A nanobody against a bacterial DUF7668 domain-containing protein

The starting design is a nanobody that rests its CDR2 and CDR3 loops on a bacterial DUF7668 domain-containing protein. All structures and binding effects described here come from calculation, not experiment.

Target sequence: MSSEAADIPALRDGSTERPIPSAWRPLIREICGALARGDHGLSTIDAPHLEPVSAATAAHTRDSVRDYGATLVELPEQSWESSVCIWQGSRWTALVDLWSAEEGRSDLVLSLLVTPLDAGENEFRFEVHMVYTP

Starting nanobody: QWQLVESGGGLVQAGGSLRLSCTASGFTFSDFHMGWYRQTAGNEREWVAAILRSGRTKYADSVKGRFTISRDNAKNTVYLQMNSLKPEDTAVYYCAARSADRKLINDEYIYWGQGTPVTVSS

Predicted complex (target, then binder):
Amino acid sequence: MSSEAADIPALRDGSTERPIPSAWRPLIREICGALARGDHGLSTIDAPHLEPVSAATAAHTRDSVRDYGATLVELPEQSWESSVCIWQGSRWTALVDLWSAEEGRSDLVLSLLVTPLDAGENEFRFEVHMVYTP
Amino acid sequence: QWQLVESGGGLVQAGGSLRLSCTASGFTFSDFHMGWYRQTAGNEREWVAAILRSGRTKYADSVKGRFTISRDNAKNTVYLQMNSLKPEDTAVYYCAARSADRKLINDEYIYWGQGTPVTVSS
């Protein structure tokens, strides 16, 4: 709990774009760091609540980044200012703006599916959906 | 109050060219994805081309190689250069703006111009 960071909850308020919850940010930064290293399958992340990335999803992510033509970087704090999540009725979609060395905030978006776990309101399962340009 | 104003439409012979312009005001143009859509009577609006806030471009398959989208952020203007026009390109062309911060595709947050009609005669 950083002294400067507000605690941003995961709200189930439907159809509204909300800031990325504080609890999700460490794992999202790890995911973006793996993407910046070219690890599109997230094979270097040891996180029990992250679903394995399928070969198809990894290939799609690789192709999206390659076709866009940017060098992804570690996710800076500025990304939280524009990245959002949306409650979809049974889980959230998190839409994270990726950053590149060439342009800063890129047009690439990481889409994650975030499911609350039955064990508690602050436990979540994460799944990479896709990386795309909107 | 925001505004999108299209110009450059008209009547042109098949094989000819037109350049559409759309000038924006009332928002920070450089923070927006811009695009062109078209619509014929009785049909849904069809996406034609997009230029992202970064300057990167995307095209519908039906226009690739014939149409070029560009933007001039200093003039708050997006252009559509339409070459090798066909009668099938006849439509009302609409400028569209969407904030780069909005990630879901939803008509509620796409800003639309009034449209400029284009007729391509055979």

Numbering is sequential along each chain. In CDR2, Leu52, Arg53 and Ser54 gather around target Asp107, while Arg56 reaches target Tyr68 and Glu103. In CDR3, Asp101 pairs with target Arg105, Lys103 pairs with target Asp97, and Leu104 lies against target Ile86 and Leu95. Mutations always refer to the nanobody, and each candidate is compared with the best design so far, the parent sequence.

The first candidate, Ser54Lys, replaces a serine that hydrogen-bonds to target Asp107. Predicted affinity decreases sharply, and no reliable binding mode emerges. Lysine could complement the nearby acids, but may be too long for this spot.

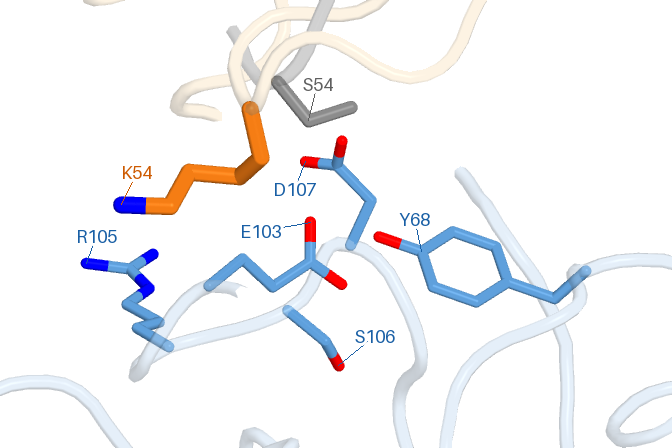
Ser54Lys near target Glu103 and Asp107, with the old side chain gray, the new one orange and target residues blue. Each close-up shows one of several predicted models, with close polar atoms joined by dashes; the text goes by what most predictions agree on, which may be fewer bonds.

Arg53Thr shortens a residue that forms a salt bridge with target Asp107 and lies along target Arg105, bonding to its backbone. The calculation strongly disfavors it and cannot place the nanobody with confidence. Threonine probably lacks the reach, as well as the charge, for those contacts.

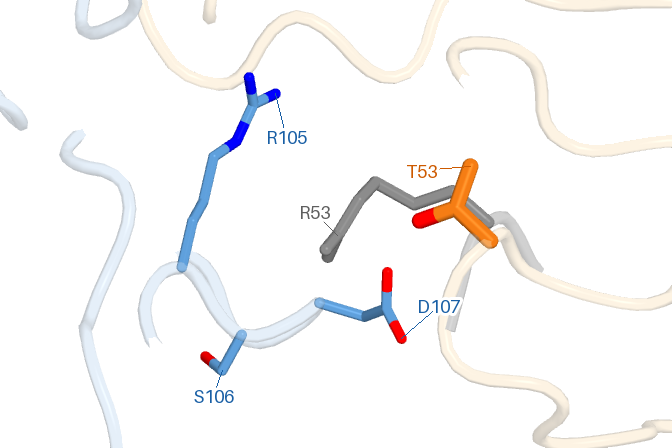
Arg53Thr laid onto the parent's pose, beside target Arg105, Ser106 and Asp107.

Ser54Ala/Gly55Thr/Arg56Leu removes the hydroxyl bonded to target Asp107, a glycine without steady contacts, and the arginine that meets target Tyr68 and Glu103. The combination is predicted to improve binding and becomes the parent sequence. Ala54 fits against target Glu103 and Ser106 and bonds to Asp107 through its backbone, Leu56 rests on target Tyr68, and Thr55 finds no lasting partner. Nanobody Lys58 also gains a hydrogen bond to the Tyr68 backbone. Closer packing may repay the lost polar contacts, though no single mutation can be credited.

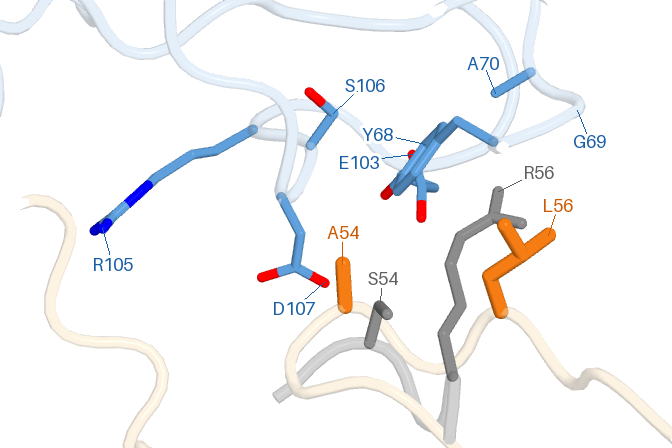
Ser54Ala and Arg56Leu with target Tyr68, Glu103, Ser106 and Asp107.

In this parent, nanobody Arg102 holds the salt bridge to target Asp97, amid Val84, Leu95 and Val109. Arg53Leu/Arg102Phe/Ile105Tyr replaces it, along with the arginine at target Asp107 and an isoleucine touching target Tyr132. The set is computed to be highly unfavorable, leaving no dependable pose. Losing both salt bridges is a plausible cause.

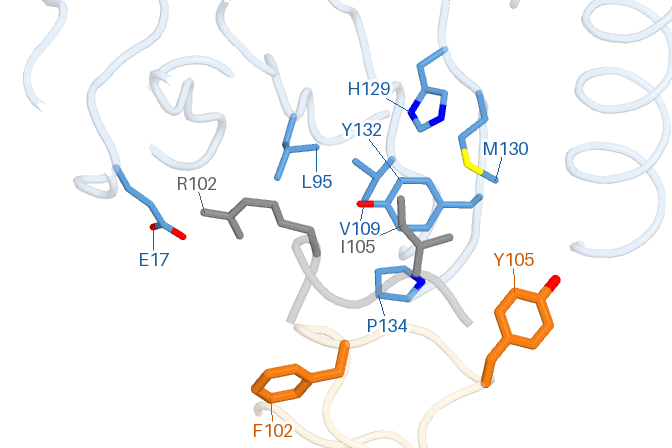
Arg102Phe and Ile105Tyr laid onto the parent's pose, near target Leu95, Val109 and Tyr132.

Lys58Ile changes a lysine that leans on target Tyr68 and bonds to the backbone there and at Asp67. It is expected to reduce affinity greatly. The resulting pose is uncertain, but an isoleucine side chain cannot donate hydrogen bonds, which may explain the loss.

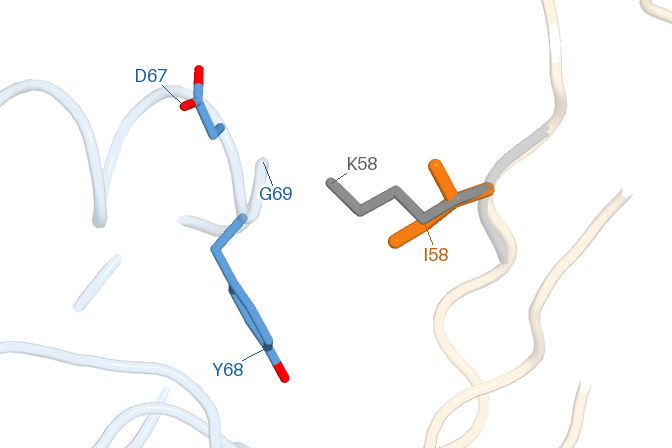
Lys58Ile superimposed on the parent's pose, beside target Asp67 and Tyr68.

His33Asp/Leu52Tyr/Arg102Met alters two residues in contact with target Asp107, plus the arginine paired with target Asp97. Predicted affinity decreases steeply, without a convincing complex. An acid near Asp107 could be repelled and tyrosine could crowd the site, but these effects cannot be separated from the loss of arginine.

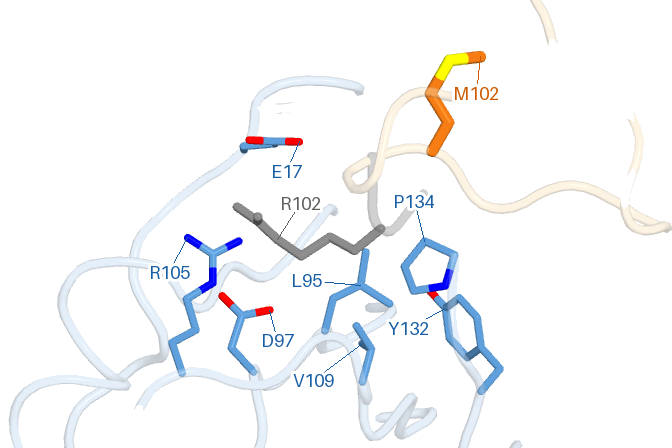
Arg102Met laid onto the parent's pose, among target Leu95, Asp97 and Val109.

Leu52Pro/Lys103Ile/Leu104Tyr replaces a leucine against target Tyr68 and Asp107, a lysine now paired with target Glu17, and a leucine now lacking steady contacts. This candidate is predicted to impair binding severely, and its placement is unresolved. Proline may distort CDR2, while isoleucine cannot keep the salt bridge.

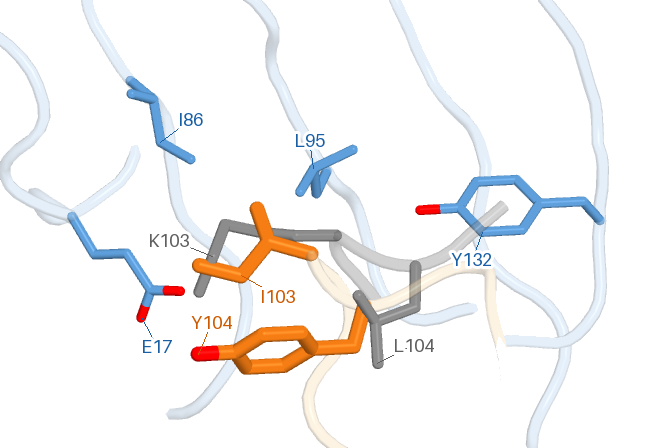
Lys103Ile and Leu104Tyr with target Glu17, Ile86, Leu95 and Tyr132.

Leu56Arg/Ala100Trp/Arg102Met exchanges the leucine on target Tyr68, an alanine grazing target Asp107 and Pro134, and the arginine at target Asp97. It is heavily disfavored by the calculation. No trustworthy contacts show why, although tryptophan may not fit where alanine sits.

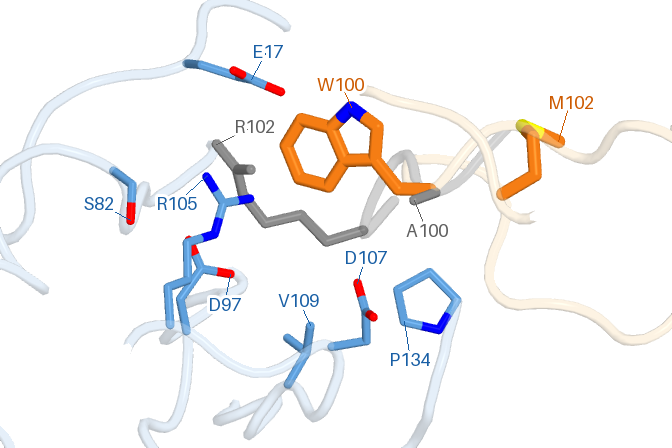
Ala100Trp and Arg102Met overlaid on the parent's pose, near target Asp97, Asp107 and Pro134.

Arg53His/Lys58Leu/Ile105Phe changes the partners of target Asp107, Tyr68 and Tyr132, respectively. Predicted affinity decreases greatly, and no clear pose results. This agrees with the single mutations at positions 53 and 58, where long, basic side chains appear to matter.

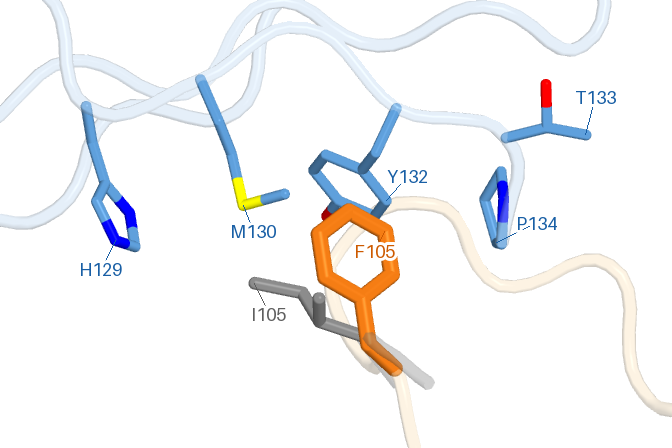
Ile105Phe laid onto the parent's pose, beside target Met130 and Tyr132.

Ala100Leu/Arg102Tyr/Ile105Leu stays within CDR3, at residues that brush target Asp107, pair with Asp97 and touch Tyr132. The result is computed to be very unfavorable, with no settled binding mode. Added bulk at positions 100 and 102 is one possible reason.

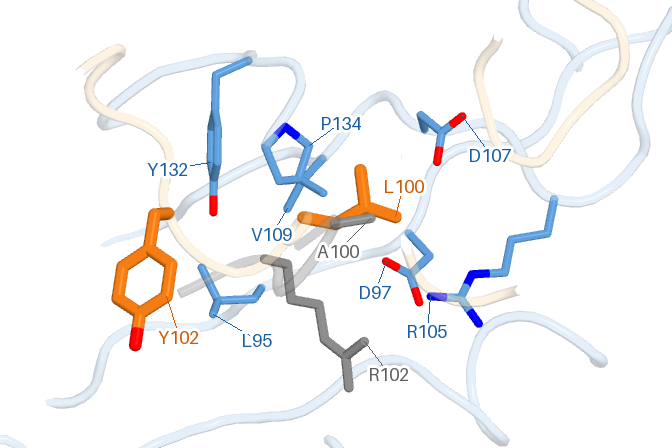
Ala100Leu and Arg102Tyr superimposed on the parent's pose, near target Asp97, Asp107 and Pro134.

Leu52Thr/Ser99Tyr/Ile105Asp replaces the leucine against target Tyr68 and Asp107, a serine just reaching target Pro134, and the isoleucine on target Tyr132. These mutations are expected to reduce affinity substantially. The geometry is uncertain, but making two hydrophobic contact residues polar probably costs packing.

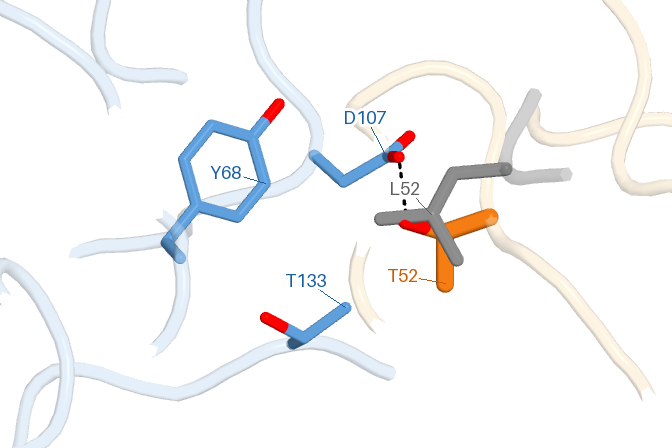
Leu52Thr with target Tyr68, Asp107 and Thr133.

Lys58Phe puts an aromatic ring in place of the amine bonded to the backbone of target Asp67 and Tyr68. The calculation strongly disfavors it and yields no credible pose. Together with the isoleucine result, this suggests that hydrophobic contact cannot substitute for lysine's polar interactions.

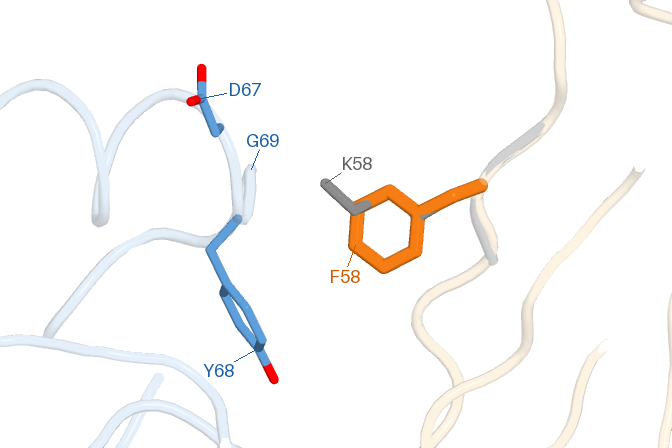
Lys58Phe overlaid on the parent's pose, beside target Asp67 and Tyr68.

Ala54Tyr enlarges the residue tucked against target Glu103 and Ser106. Predicted affinity decreases, though less than for the preceding candidate. Tyr54 hydrogen-bonds to target Arg105 and keeps the backbone bond to Asp107, but nanobody Arg53 loses its packing on Arg105 and its bonds to the target backbone. The ring seems to gain contacts at its neighbor's expense.

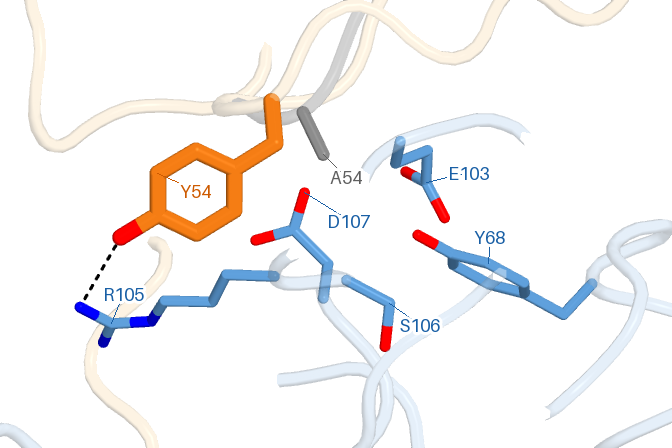
Ala54Tyr with target Glu103, Arg105, Ser106 and Asp107.

Lys103Trp replaces the lysine that pairs with target Glu17 and touches target Ile86. It is expected to enhance affinity and is carried forward. Trp103 hydrogen-bonds to Glu17 and spreads over target Ile86, Thr93 and Leu95, while nanobody Arg102 shifts its packing from Leu95 to Asp97. Covering this largely nonpolar surface probably outweighs the lost salt bridge.

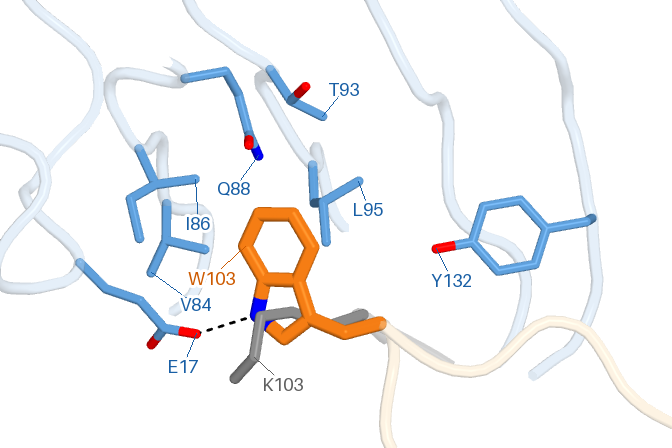
Lys103Trp with target Glu17, Ile86, Thr93 and Leu95.

Ser99Asp/Arg102Val/Trp103Lys changes the serine near target Pro134, removes the arginine at target Asp97, and returns the tryptophan over target Ile86 to lysine. Predicted affinity increases, making this the parent sequence. The pose shifts, and Lys103 takes over the salt bridge to Asp97 and the bond to the backbone of target Ser82. Asp99 has no steady contact, and Val102 only skims target Glu17. Nanobody Thr55 and Leu56 gain backbone bonds to target Asp107, while His33 and Leu52 give up some contacts. Arg102 thus appears replaceable when lysine fills its site, although the mutations' separate contributions are unknown.

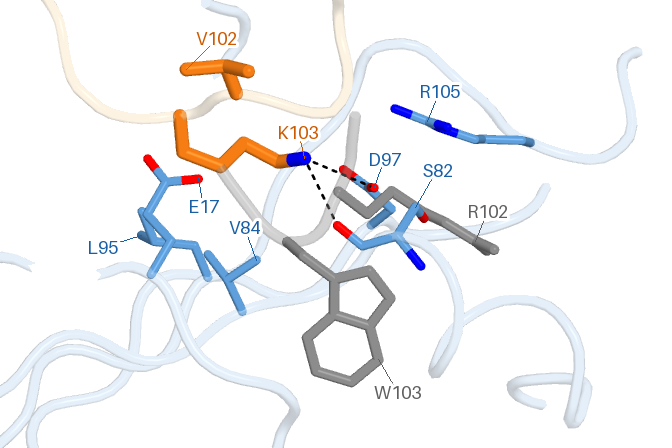
Arg102Val and Trp103Lys, with the old binder laid onto the new pose, near target Glu17, Ser82 and Asp97.

This candidate is the best overall, with predicted affinity far above that of the start and a confidently modelled interface. It carries Ser54Ala/Gly55Thr/Arg56Leu/Ser99Asp/Arg102Val.

Final nanobody: QWQLVESGGGLVQAGGSLRLSCTASGFTFSDFHMGWYRQTAGNEREWVAAILRATLTKYADSVKGRFTISRDNAKNTVYLQMNSLKPEDTAVYYCAARDADVKLINDEYIYWGQGTPVTVSS

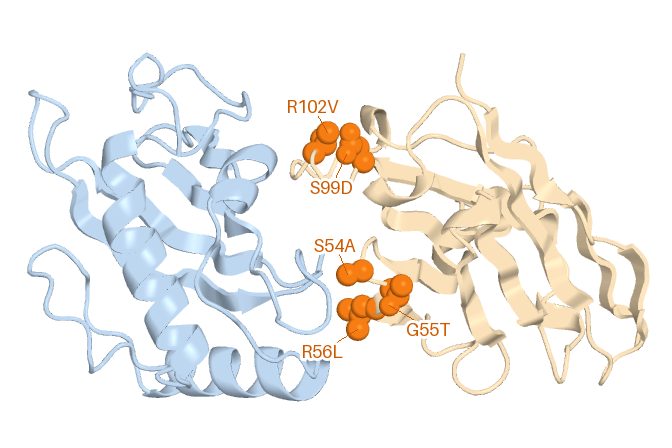
The final complex, with the target pale blue, the nanobody pale orange and side chains that differ from the start as orange spheres.

The predictions favor a binder whose CDR2 surrounds the target's loop residue Asp107 with backbone hydrogen bonds from positions 53 to 56. The preferred side chains are leucine at 52, arginine at 53 along target Arg105, a small residue at 54, and leucine at 56 against target Tyr68. Position 58 favors lysine, which in the final pose bonds to target Thr133 and Pro134.

In CDR3, the favored arrangement combines complementary charges with nonpolar packing: Asp101 meets target Arg105, Lys103 crosses target Val84 and Leu95 to reach Asp97, and Leu104 covers target Ile86. The calculations argue against shortening Arg53, placing a large residue at 54 or making 58 hydrophobic. Less certainly, because the evidence comes from combined mutations, they also disfavor bulk at 100 and leaving target Asp97 without a basic partner.